Q: How does a nanobody grip helices where oily and aromatic side chains lie among charged ones? The target is a hemerythrin family protein from a Pseudomonadota bacterium.

Target: MEWGKDYRLGLIWQDFQHKELIDRMVELEKAIREGADKNDFYGMIGFLGNYINDHFALEEVYMKKYNYPHALEHIKQHRKFSEEFRKFKSGCIYQEKKTSIELFDKLSLWVSTHLQVIDKTLAEFLIKKGLESPKIV

Starting nanobody: EVQLQESGGGLVQAGGSLRLSCAASGSTVSNYWIGWYRQAPGKQREVVAVIMTDGTTLYVDSVKGRFTISRDNAKNTVYLQMNSLKPEDTAVYYCNVLLESFSKDQEWGKGTLVTVSS

A: It must cover greasy surface without stranding charges. Every structure and binding effect here comes from computation, not measurement. Numbering is sequential along each chain, not an antibody scheme, and all swaps are in the binder.

Q: The first trial is W33→Y + F102→K. W33, in CDR1, hydrogen-bonds to target E73 and touches I118. F102, in CDR3, nestles among target F81, E84, F85, F88, K106, L107 and W110.

A: Predicted binding is greatly reduced, and no reliable pose emerges. A charge in that aromatic pocket is probably costly, though either swap could contribute.

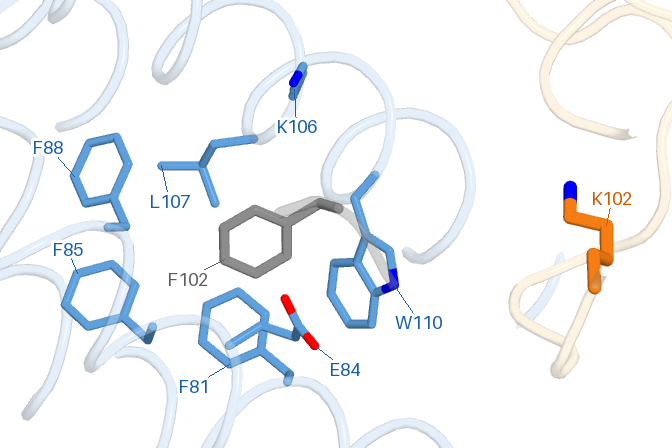
F102→K overlaid on the earlier pose near target F81, F88 and W110, with old side chains gray, new ones orange and target residues blue. Each close-up shows one of several predicted models, with close polar atoms joined by dashes; a bond that most other predictions lack is treated as absent in the text.

Q: What about S101→T + F102→A? S101 hydrogen-bonds to target E84, beside the pocket holding F102.

A: The modelled interface deteriorates. T101 only grazes E84, A102 touches target K87 instead of the pocket, and binder L99 loses its backbone bond to target W110. Alanine is probably too small to replace the ring.

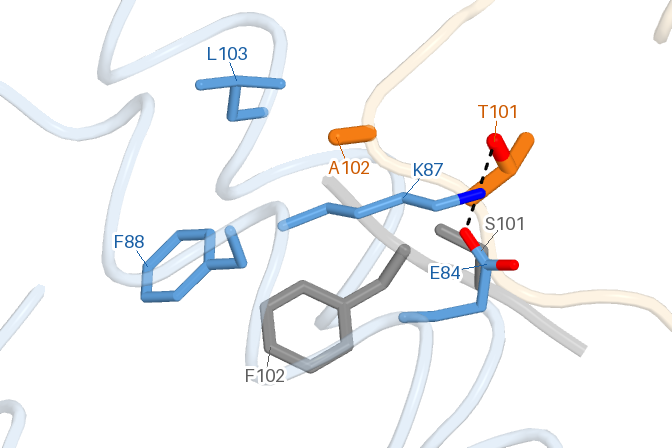
F102→A + S101→T near target E84, K87 and F88, with the old binder overlaid on the new pose.

Q: And Y59→F + D105→F? The backbone of Y59, in CDR2, bonds to target K120, while binder D105, in CDR3, forms a salt bridge with target K106.

A: This comes out far behind in the prediction, without a credible pose. Phenylalanine keeps the backbone at 59 but cannot pair with lysine at 105, making the lost bridge the likelier cause.

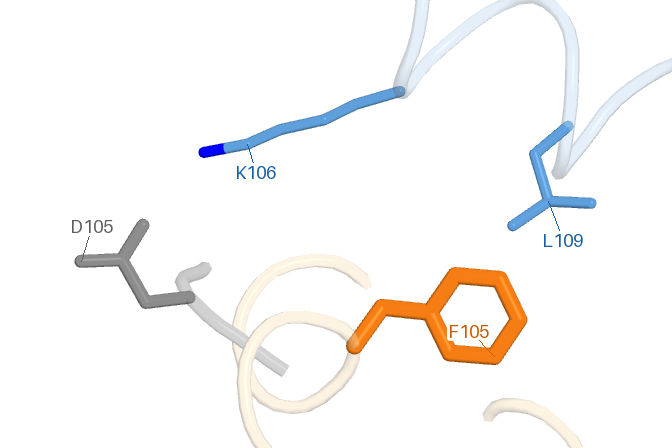
D105→F overlaid on the earlier pose near target K106 and L109.

Q: Next is L98→E + S101→N, both in CDR3. L98 rests against target I118, and S101 bonds to target E84.

A: Predicted affinity decreases. E98 merely brushes target T113, and N101 touches E84 without the hydrogen bond. Losing that bond and putting a charge near oily surface may both hurt.

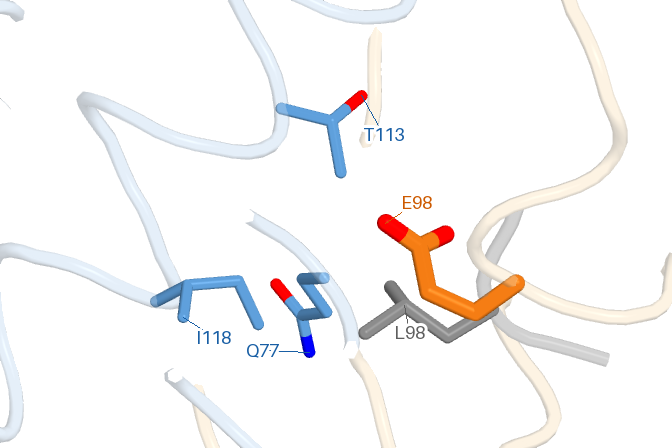
L98→E near target Q77, T113 and I118.

Q: How does L98→V + L99→F fare? Besides L98's contact with target I118, L99 touches target L109 and bonds through its backbone to W110.

A: Predicted binding is essentially unchanged. V98 makes little contact, while F99 lies against target Q77, W110, H114 and I118. The ring may offset the lost contacts. The starting design remains the running best.

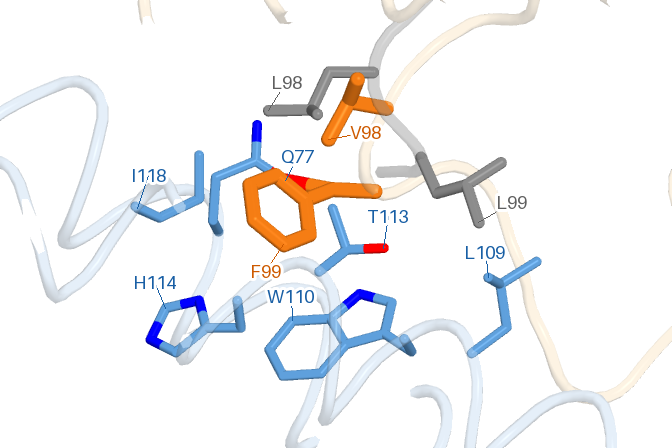
L99→F + L98→V near target Q77, W110, H114 and I118.

Q: Then L98→N + S103→Y? L98 contacts target I118. S103, in CDR3, touches target K87 and bonds to E84 through both backbone and side chain.

A: The modelled interface improves, and this becomes the running best. Y103 keeps the backbone bond and extends to target F88 and L103, while N98 only skims target L109 and W110. The ring's added coverage plausibly explains the gain, though neither swap appears alone.

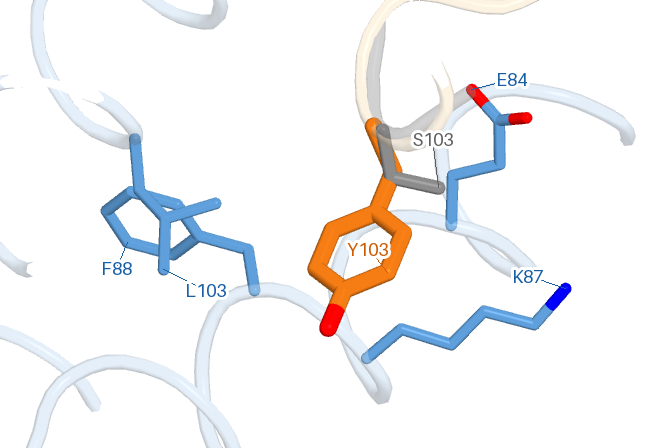
S103→Y near target E84, K87, F88 and L103.

Q: From there, what does V50→M + N98→Y do? V50, in CDR2, sits against target V117, and N98 lightly touches target L109 and W110.

A: The pair is predicted to weaken binding. Y98 hydrogen-bonds to target Q77 and W110, but binder L99 loses its own bond to W110, and M50 scarcely reaches V117. The new bonds may come at the expense of a neighbor's fit.

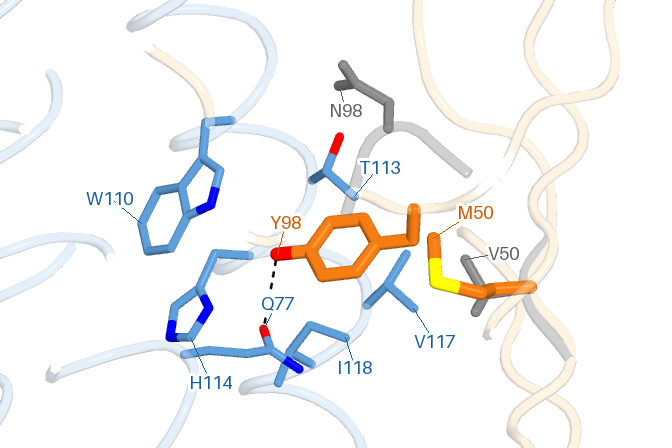
N98→Y + V50→M near target Q77, W110 and V117, with the old binder overlaid on the new pose.

Q: What of W33→Y + E100→K? W33 now contacts target E73, Q77 and I118. E100, in CDR3, just grazes target Q77, K80 and E84.

A: Predicted affinity falls sharply, leaving no dependable pose. K100 might repel K80, but W33→Y also features in the first trial, so the cause is unresolved.

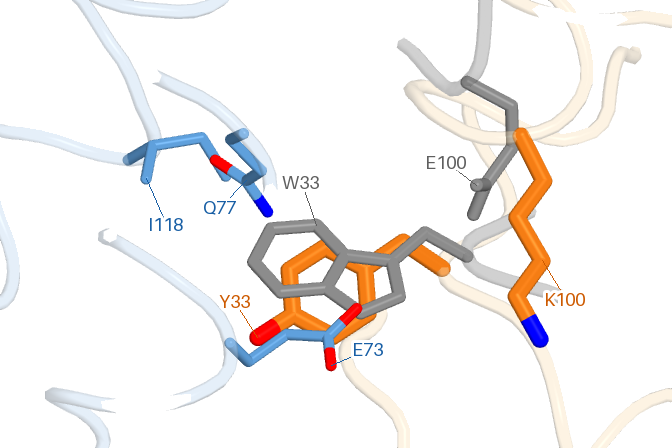
W33→Y + E100→K near target E73, Q77 and I118.

Q: And N98→S + F102→N? N98 has only faint contacts, while F102 fills the target's aromatic pocket and bonds through its backbone to target E84.

A: Predicted binding is much reduced, and the pose becomes uncertain. A small polar amide probably cannot replace a ring against target F81, F88 and W110.

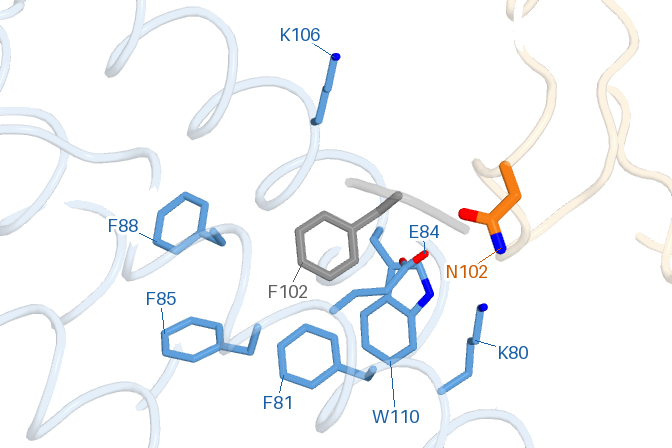
F102→N overlaid on the earlier pose near target F81, F88 and W110.

Q: How about L99→W + S101→G? L99 bonds to target W110 and touches T113; S101 bonds to target E84.

A: The variant comes out behind in the prediction. W99 still touches T113, but both hydrogen bonds disappear, as does the salt bridge from binder K64 to target E124. Glycine has no hydroxyl to offer, and tryptophan's bulk may shift the loop.

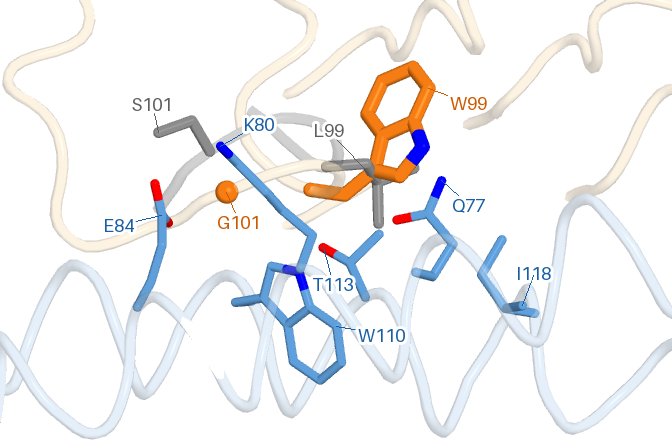
L99→W + S101→G near target E84, W110 and T113.

Q: In CDR2, what happens with T53→L + D54→E? T53 hydrogen-bonds to target E73, and D54 brushes target H70.

A: Predicted affinity holds about steady, so the running best stays. Both new residues bond to E73 through their backbones, and L53 leans on it, but E54 brings a like charge close. These effects may cancel.

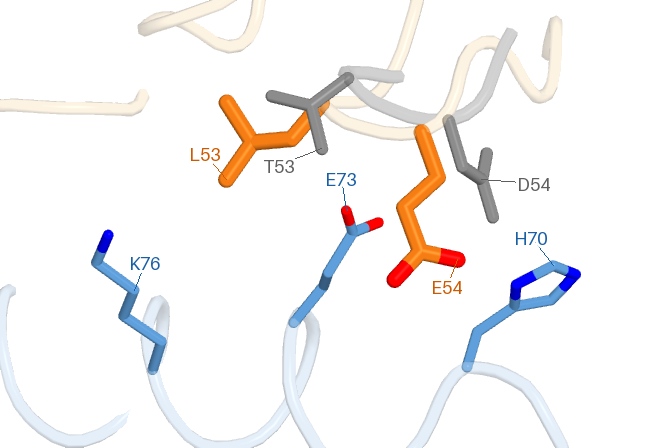
D54→E + T53→L near target H70, E73 and K76.

Q: Next comes N98→I + D105→K. In the running best, N98 skims target L109 and W110, and binder D105 only grazes target K106.

A: The modelled interface deteriorates badly. I98 makes slight contact, K105 finds no lasting partner, and binder L99 loses its hold on target W110 and T113. Repulsion from K106 is plausible, though such faint original contacts hardly explain so large a drop.

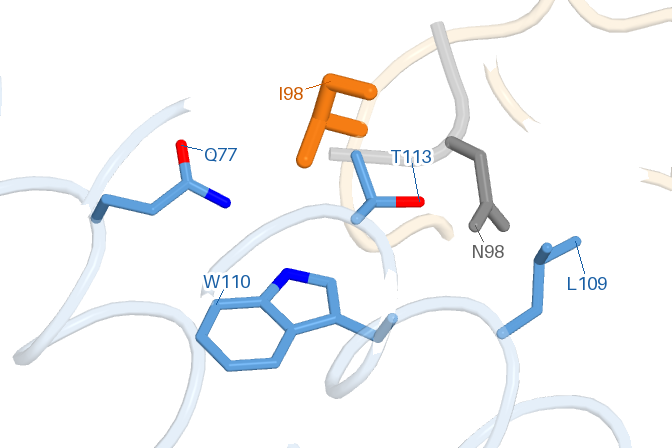
N98→I near target Q77, L109, W110 and T113.

Q: And N98→W + Y103→S? N98 is barely engaged, while Y103 lies against target E84, K87, F88 and L103.

A: Predicted binding is reduced. W98 bonds to target Q77 and touches T113 and I118. S103 regains a side-chain bond to E84 but gives up F88 and L103. That supports a role for the tyrosine, though W98 may carry its own cost.

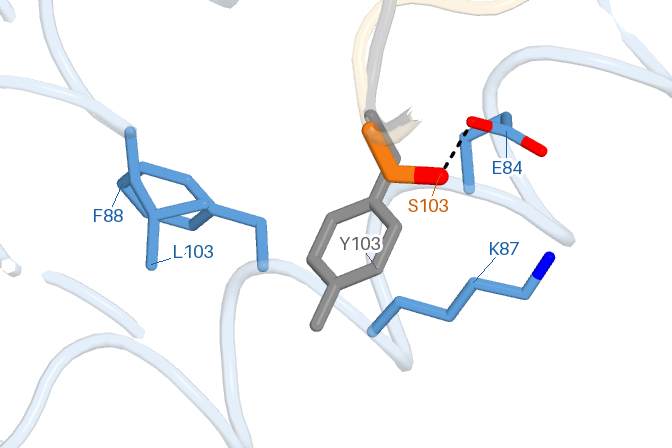
Y103→S near target E84, K87, F88 and L103.

Q: What about F102→H + D105→E? F102 occupies the aromatic pocket, and binder D105 sits at the edge of target K106.

A: These swaps are predicted to weaken binding severely, with no trustworthy pose. Histidine is aromatic but smaller and more polar, so it probably suits the pocket poorly. The longer acid at 105 may also contribute.

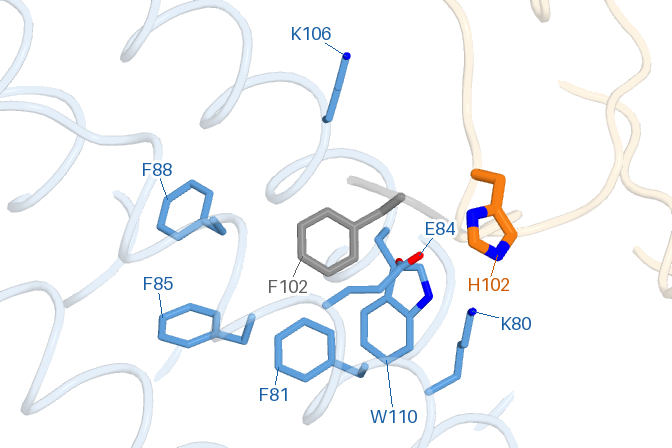
F102→H overlaid on the earlier pose near target F81, F88 and W110.

Q: And W33→P + V50→I? W33 bonds to target E73 and touches Q77 and I118, while V50 contacts target V117.

A: Predicted affinity increases, making this the running best. P33 hardly touches E73, and I50 rests on target T113. Binder M52 now reaches I118, and binder T53 settles against E73 with a backbone bond. Removing the bulky indole may let CDR2 sit closer, but the two swaps cannot be separated.

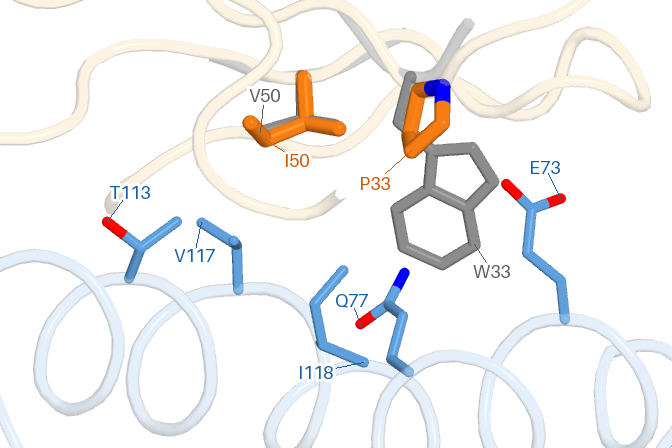
W33→P + V50→I near target E73, T113, V117 and I118.

Q: Which design is best overall?

A: That last one, carrying W33→P + V50→I + L98→N + S103→Y. It comes out far ahead of the start in the prediction, with a confidently modelled interface.

Final nanobody: EVQLQESGGGLVQAGGSLRLSCAASGSTVSNYPIGWYRQAPGKQREVVAIIMTDGTTLYVDSVKGRFTISRDNAKNTVYLQMNSLKPEDTAVYYCNVNLESFYKDQEWGKGTLVTVSS

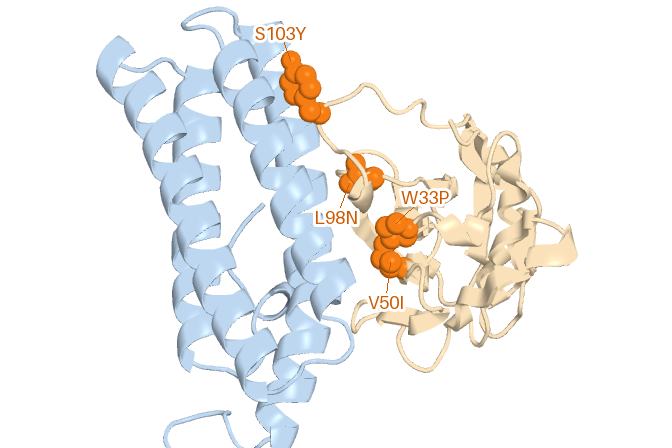
The final complex, with the target pale blue, the binder pale orange and side chains that differ from the start as orange spheres.

Q: What does this target want from a binder?

A: The predictions favor phenylalanine at binder 102, in the pocket lined by target F81, F88, L107 and W110, and tyrosine at 103, covering target F88 and L103. They favor serine at 101 bonding to target E84, and a leucine at 99 whose backbone reaches target W110.

Nonpolar binder residues I50, M52 and L58 cover the stretch around target T113, V117 and I118, while Y37 and W108 meet target L109. Binder T53 bonds to target E73, and binder D61, K64 and D105 pair with target K120, E124 and K106, respectively.

Avoid small, polar or charged replacements at 102, and be wary of changing binder D105 or adding a large ring at 98. Tryptophan at 33 appears dispensable, with proline favored alongside I50. Since every swap comes paired, these preferences for individual positions remain inferences.